# Minibinder substitutions against the putative HNH nuclease YajD

The target was the putative HNH nuclease YajD from Clostridium, possibly a single domain of it.

Target sequence: MKYKGCPRCKRKMPLEVKGQCEDCKRNKYKYLKTLPSVKRDRVQKVYNNPQWARIRLEAIKRANGLCEVCKAQGRLKAGNEVHHIIKVANGNNHTHYDLDNLIYVCTKCHRIIEAMSLN

Starting binder sequence: SARRREFRRLFRREFERASGLRFEDINSRIASVLEALGYILFERQGLEAALRFARRAGRVMKAQ

Folding the sequences together gives this model.
């Protein structure tokens, strides 16, 4: 079976797959399920934009693969998710792809941020 | 540093005003994340952006 890299995470996937790998699609789908349908469609367009795949990788590179919240606390921990500081649902074209609106975080920090609805 | 200490003071004050809570009384893990994220916002988007975040965090905390 021939393979290509996921545009988001670069993991191998079959050539037939359009867009992101299943893990990357699953994370996006999980977030979208919590939104009203009109906002869900708008948010989906942002994540489907090829610019997102590129800027997401730039955010990970800027972070050197580390959780930026942990780093600010004086700890070293691998990141896992790129998070929008101003949520896509609450932002605009100036915030969606702005590297300064993105933060790379570990699962634990991500859960704390989401549990508090801090976007 | 003096800059980070002054930022912490302003950030906590805005949070406390919006939440009605003392910062030392909230969960220490949550407090640490709030300050870290607030400081990252301060460095990237400036003081006003960080203080808006502090006030929003305070309102969310008050509603809980």

Every structure and outcome here reflects a computed picture of the interface, and none was measured in a laboratory.

## Ile30Arg and Val60Asn

Together, Ile30Arg and Val60Asn were predicted to strengthen binding, and this variant became the running best. In the binder's second helix, Arg30 packed against target Met116 as isoleucine had. In the third helix, Asn60 exchanged valine's packing on Met116 for a hydrogen bond to the backbone of target Ser117. Binder Val33 also gained packing on Ile113 and Met116, and binder Gln64 bonded to the Met116 backbone. Polar groups may suit the backbone near the target's C-terminus, but neither substitution could be credited alone.

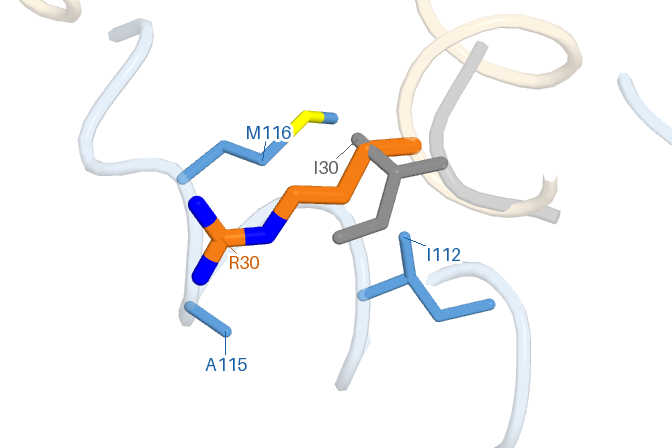
Ile30Arg beside target Ile112, Ala115 and Met116, with the old side chain gray, the new one orange and target residues blue. These views use one predicted model apiece and draw its polar contacts as dashes; the text goes by what most predictions agree on, which may be fewer bonds.

## Arg4Ile

Arg4Ile left predicted binding unchanged and was not kept. Arg4, in the binder's first helix, had hydrogen-bonded to the backbone of target Ala72, whereas isoleucine made no lasting contact. That bond apparently contributed little.

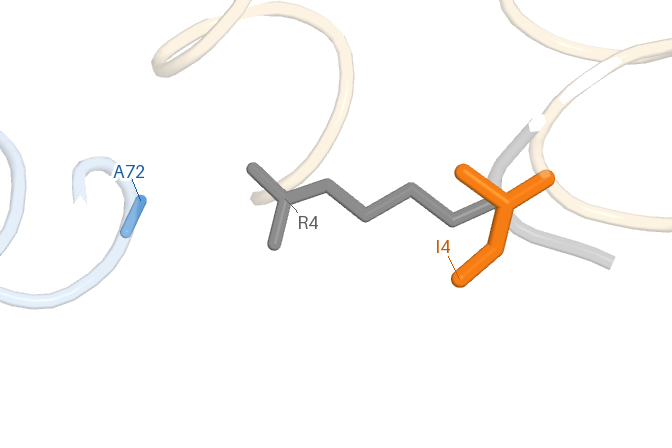
Arg4Ile with target Ala72.

## Arg44Phe and Phe53Pro

The variant with Arg44Phe and Phe53Pro ranked far worse and was discarded. In the second helix, Arg44 had formed a salt bridge with target Glu68 and a hydrogen bond to the Leu102 backbone. In the third, Phe53 had packed on target Leu118. The variant could not be placed reliably on the target. Phenylalanine cannot supply arginine's polar bonds and proline disrupts helices, so either might have been responsible.

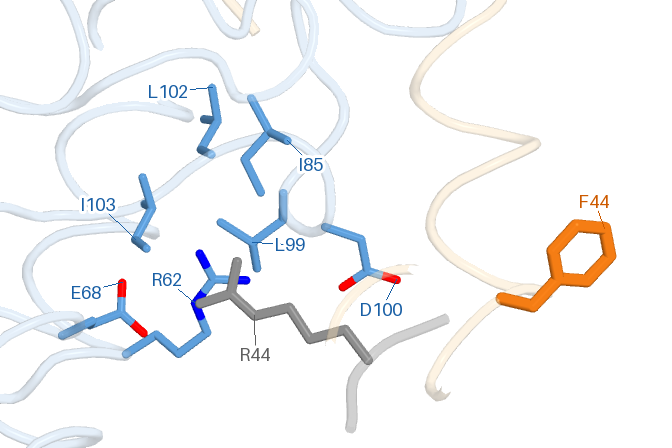
Arg44Phe, laid onto the earlier design's pose, among target Arg62, Glu68, Asp100 and Leu102.

## Arg56Met

Arg56Met was predicted to be tolerated, with no gain, so the running best stood. Methionine kept this third-helix position's packing on target Asn119 but lost arginine's hydrogen bond to that residue's backbone. New contacts from binder Gln45 to target Asp100, and from Ala57 and Asn60 to target Leu118, may have compensated.

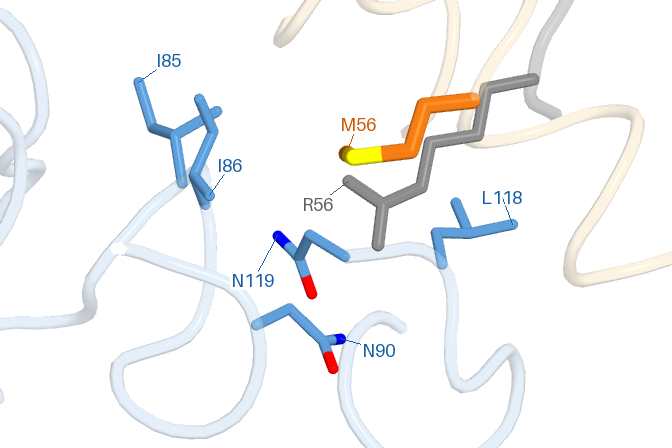
Arg56Met with target Ile85, Leu118 and Asn119.

## Phe53Tyr

With Phe53Tyr, the variant ranked about the same and was not carried forward. The ring packed on target Ile85 instead of Leu118. Trading one hydrophobic loop residue for another seemed an even exchange.

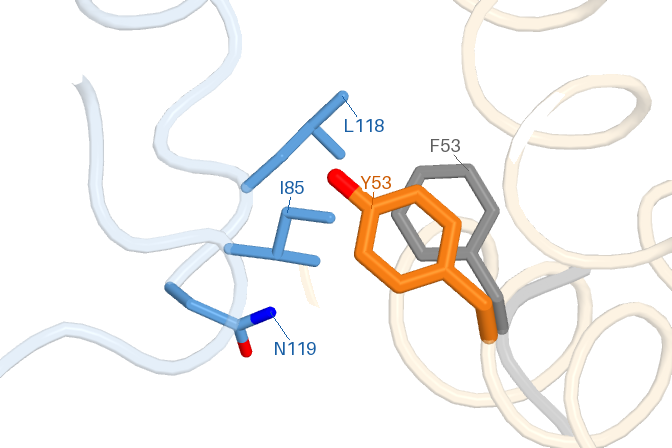
Phe53Tyr near target Ile85, Leu118 and Asn119.

## Arg29Pro

Predicted affinity held steady with Arg29Pro, which was not adopted. Arg29, in the second helix, had packed on target Lys108 and Ile112, while proline only grazed Ile112. Removing a positive charge from beside Lys108 may have offset the lost packing.

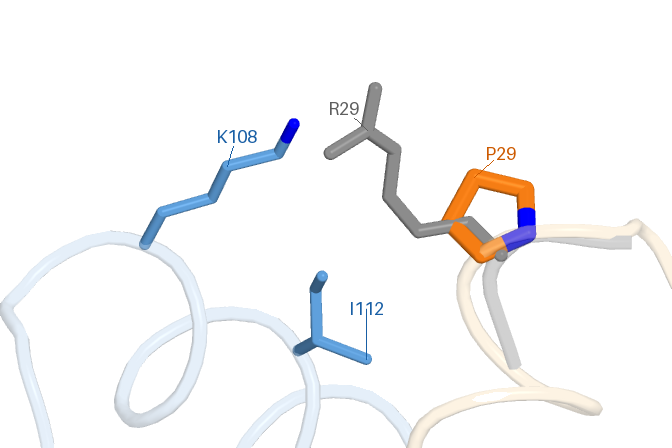
Arg29Pro beside target Lys108 and Ile112.

## Arg4Tyr

Arg4Tyr also ranked level with the running best and was set aside. Tyrosine lost the bond to target Ala72 without finding a stable partner, and binder Val33 left target Ile113. As with isoleucine, the result suggested that position 4 mattered little.

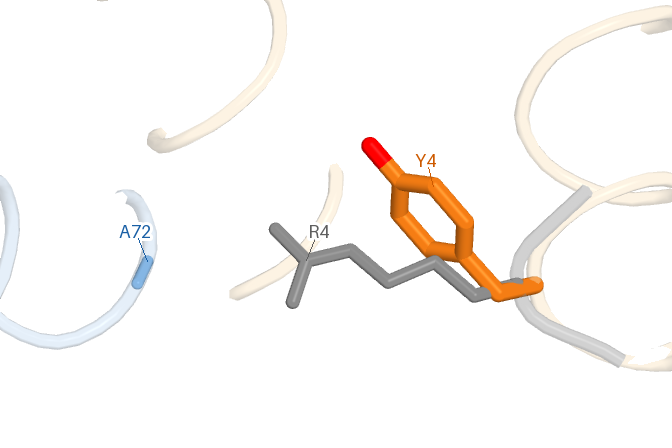
Arg4Tyr with target Ala72.

## Ser32Val

Ser32Val was predicted to weaken binding and was dropped. Serine, in the second helix, had hydrogen-bonded to target Gln73, and valine could only pack against it. Binder Ile40 also lost target Ile103, although Gln45 gained packing on Asp100. The glutamine's amide probably preferred a polar partner.

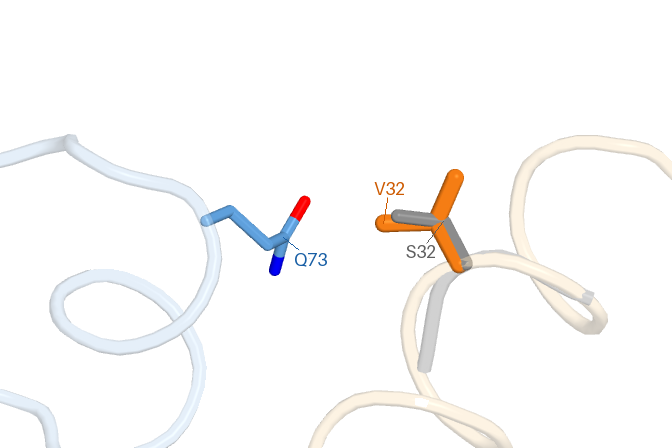
Ser32Val next to target Gln73.

## Leu41Arg

Predicted affinity rose with Leu41Arg, and the variant became the running best. Leucine, in the second helix, had packed on target Ile85, which arginine only brushed. Binder Val33 lost its packing on Ile113, Leu34 its packing on Leu118, and Gln45 its bond to the Asp100 backbone. These losses did not explain the improvement.

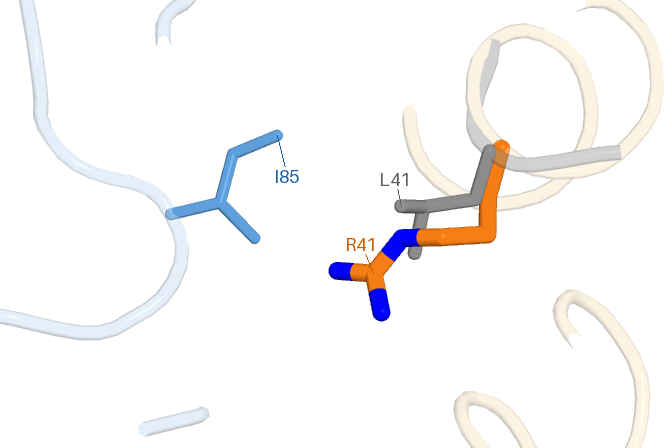
Leu41Arg near target Ile85.

## Ala36His

Ala36His ranked far worse and was not kept. Alanine, in the second helix, had packed on target Val69. Histidine instead packed on Ala72 and Gln73 and hydrogen-bonded to the Ala72 backbone. Binder Leu34 and Arg56 gained contacts near the target's C-terminus, but Ile40 lost Ala72 and Gln64 lost its bond to Met116. Despite its new contacts, the ring was probably too bulky to let the helices sit closely together.

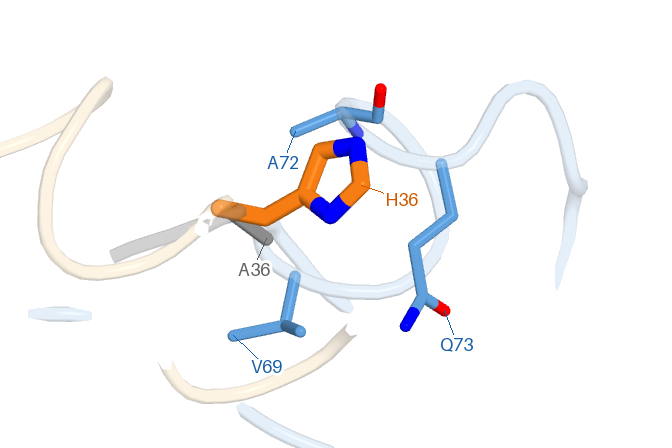
Ala36His against target Val69, Ala72 and Gln73.

## Arg44His

Predicted binding was sharply reduced by Arg44His, so arginine stayed. Arg44 had paired with target Glu68 and hydrogen-bonded to the backbones of Asp100 and Leu102, despite the like charge of nearby Arg62. Histidine merely packed on Arg62. Shorter and mostly uncharged, it apparently could not sustain this network, and new packing of binder Gln45 on Asp100 did not make up for it.

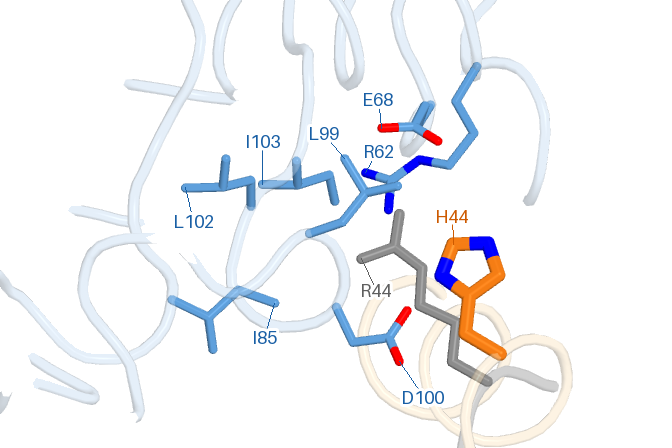
Arg44His among target Arg62, Glu68, Asp100 and Leu102.

## Arg30Val

The Arg30Val variant ranked worse and was dropped. In the running best, arginine packed on target Ala115 and Met116. Valine reached only Met116, and binder Met61 lost its own packing there. A long side chain seemed to cover this end of the target helix better than a short, branched one.

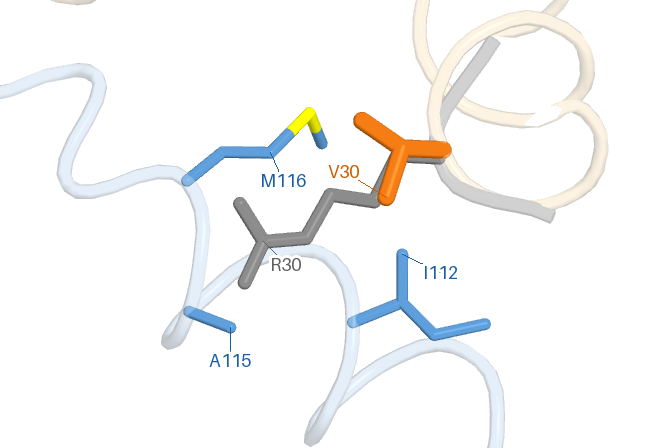
Arg30Val beside target Ile112, Ala115 and Met116.

## Ala36His and Arg41Leu

Combining Ala36His with the reversion Arg41Leu lowered predicted affinity, and neither was kept. His36 again left target Val69 for Ala72 and Gln73, while Leu41 regained packing on Ile85. Binder Gln45 and Gln64 bonded to the backbones of target Asp100 and Ala115, respectively, and Arg4 lost its bond to Ala72. The decline was milder than with Ala36His alone, hinting that the better residue at position 41 depended on context.

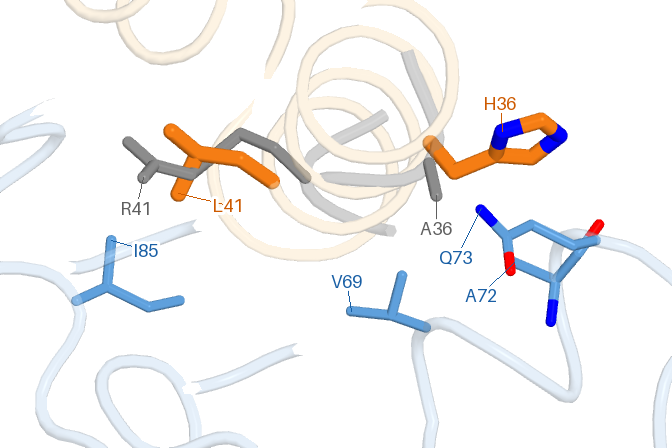
Ala36His and Arg41Leu with target Val69, Ala72, Gln73 and Ile85.

## Ala36His and Phe53Met

Ala36His with Phe53Met was predicted to be severely damaging, and the pair was discarded. The binder shifted on the target: position 36 moved from Val69 to Met116 and Leu118, and position 53 from Leu118 to Gln73. Binder Arg4, Arg30 and Ile40 lost their contacts with Ala72, Met116 and Glu68, respectively. Histidine alone had already ranked far worse, so methionine's share was unclear.

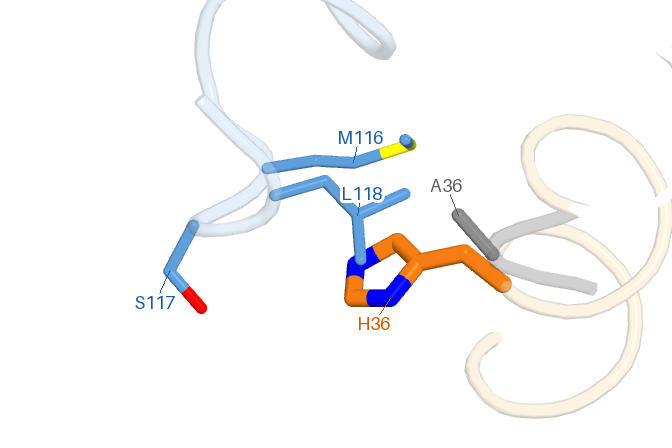
Ala36His, with the old binder laid onto the new pose, near target Met116, Ser117 and Leu118.

## Leu34Ser

Predicted binding was reduced with Leu34Ser, which was not retained. Both leucine and serine at this second-helix position made only glancing contact with target Met116 and Leu118, but binder Met61 lost its packing on Met116. Leucine may have helped indirectly, by supporting neighboring binder side chains.

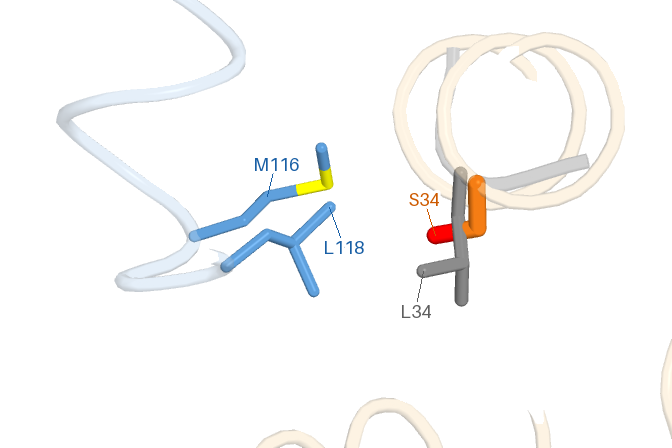
Leu34Ser near target Met116 and Leu118.

## Ile40Leu and Arg56Phe

Predicted affinity fell steeply with Ile40Leu and Arg56Phe, and the running best stood. In the second helix, Leu40 kept isoleucine's packing on target Glu68 and Ala72 and added Ile103. Phe56 skimmed target Leu118 as arginine had, along with Asn119, and binder Gln45 gained packing on Asp100. The contacts offered no clear explanation, and neither substitution was tried alone.

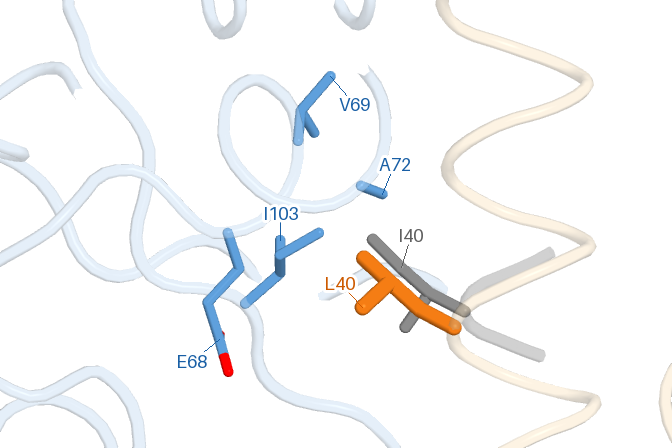
Ile40Leu among target Glu68, Val69, Ala72 and Ile103.

## Arg56Asn

Arg56Asn was predicted to be tolerated but brought no advantage and was not kept. Arginine's faint contact with target Leu118 disappeared, and asparagine formed no persistent replacement. Together with the methionine variant, this suggested that position 56 was peripheral.

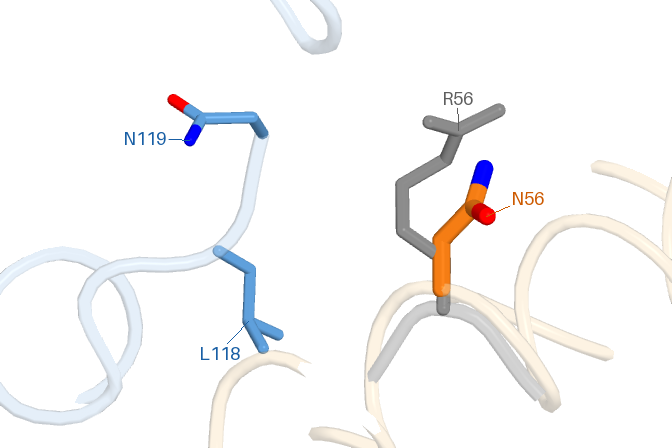
Arg56Asn near target Leu118 and Asn119.

## The final design

The best design overall carried Ile30Arg, Val60Asn and Leu41Arg. It ranked far better than the starting binder, and its interface was predicted with confidence.

Final binder sequence: SARRREFRRLFRREFERASGLRFEDINSRRASVLEALGYIRFERQGLEAALRFARRAGRNMKAQ

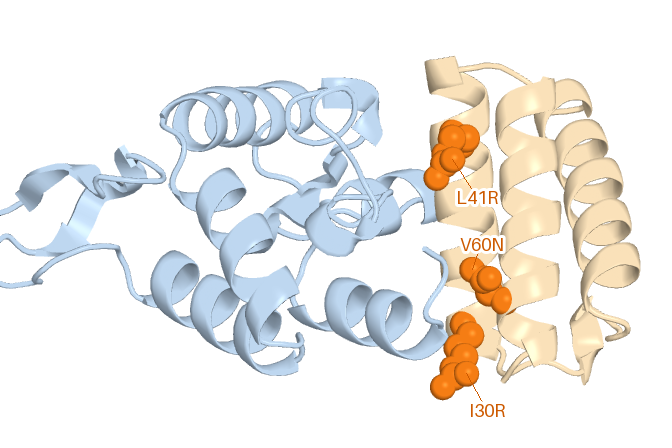
The final complex, with the target pale blue, the binder pale orange and side chains that differ from the start as orange spheres.

## What the predictions favored against YajD

The binder's second helix carried most of the interface. The predictions favored arginine at binder position 44, with the reach and charge to engage target Glu68 and the backbones of Asp100 and Leu102. They also favored a small residue at 36 against target Val69, a hydrogen-bonding one at 32 facing Gln73, and a long one at 30 across Ala115 and Met116. Binder Val33, Leu37 and Ile40 supplied hydrophobic packing on the target's helices, though none was varied alone. Leucine was preferred to serine at 34, and arginine helped at 41 for reasons the contacts did not reveal.

At the target's C-terminus, binder Phe53 and Met61 packed on Leu118 and Met116, while Asn60 and Gln64 bonded to the backbones of Ser117 and Met116. Binder positions 4, 29 and 56 tolerated every single substitution tried, and 53 accepted tyrosine.

The predictions argued against bulk at 36, rings in place of Arg44, valine at 30 or 32, and the pairing of Leu40 with Phe56. Additional contacts did not by themselves make a design rank better.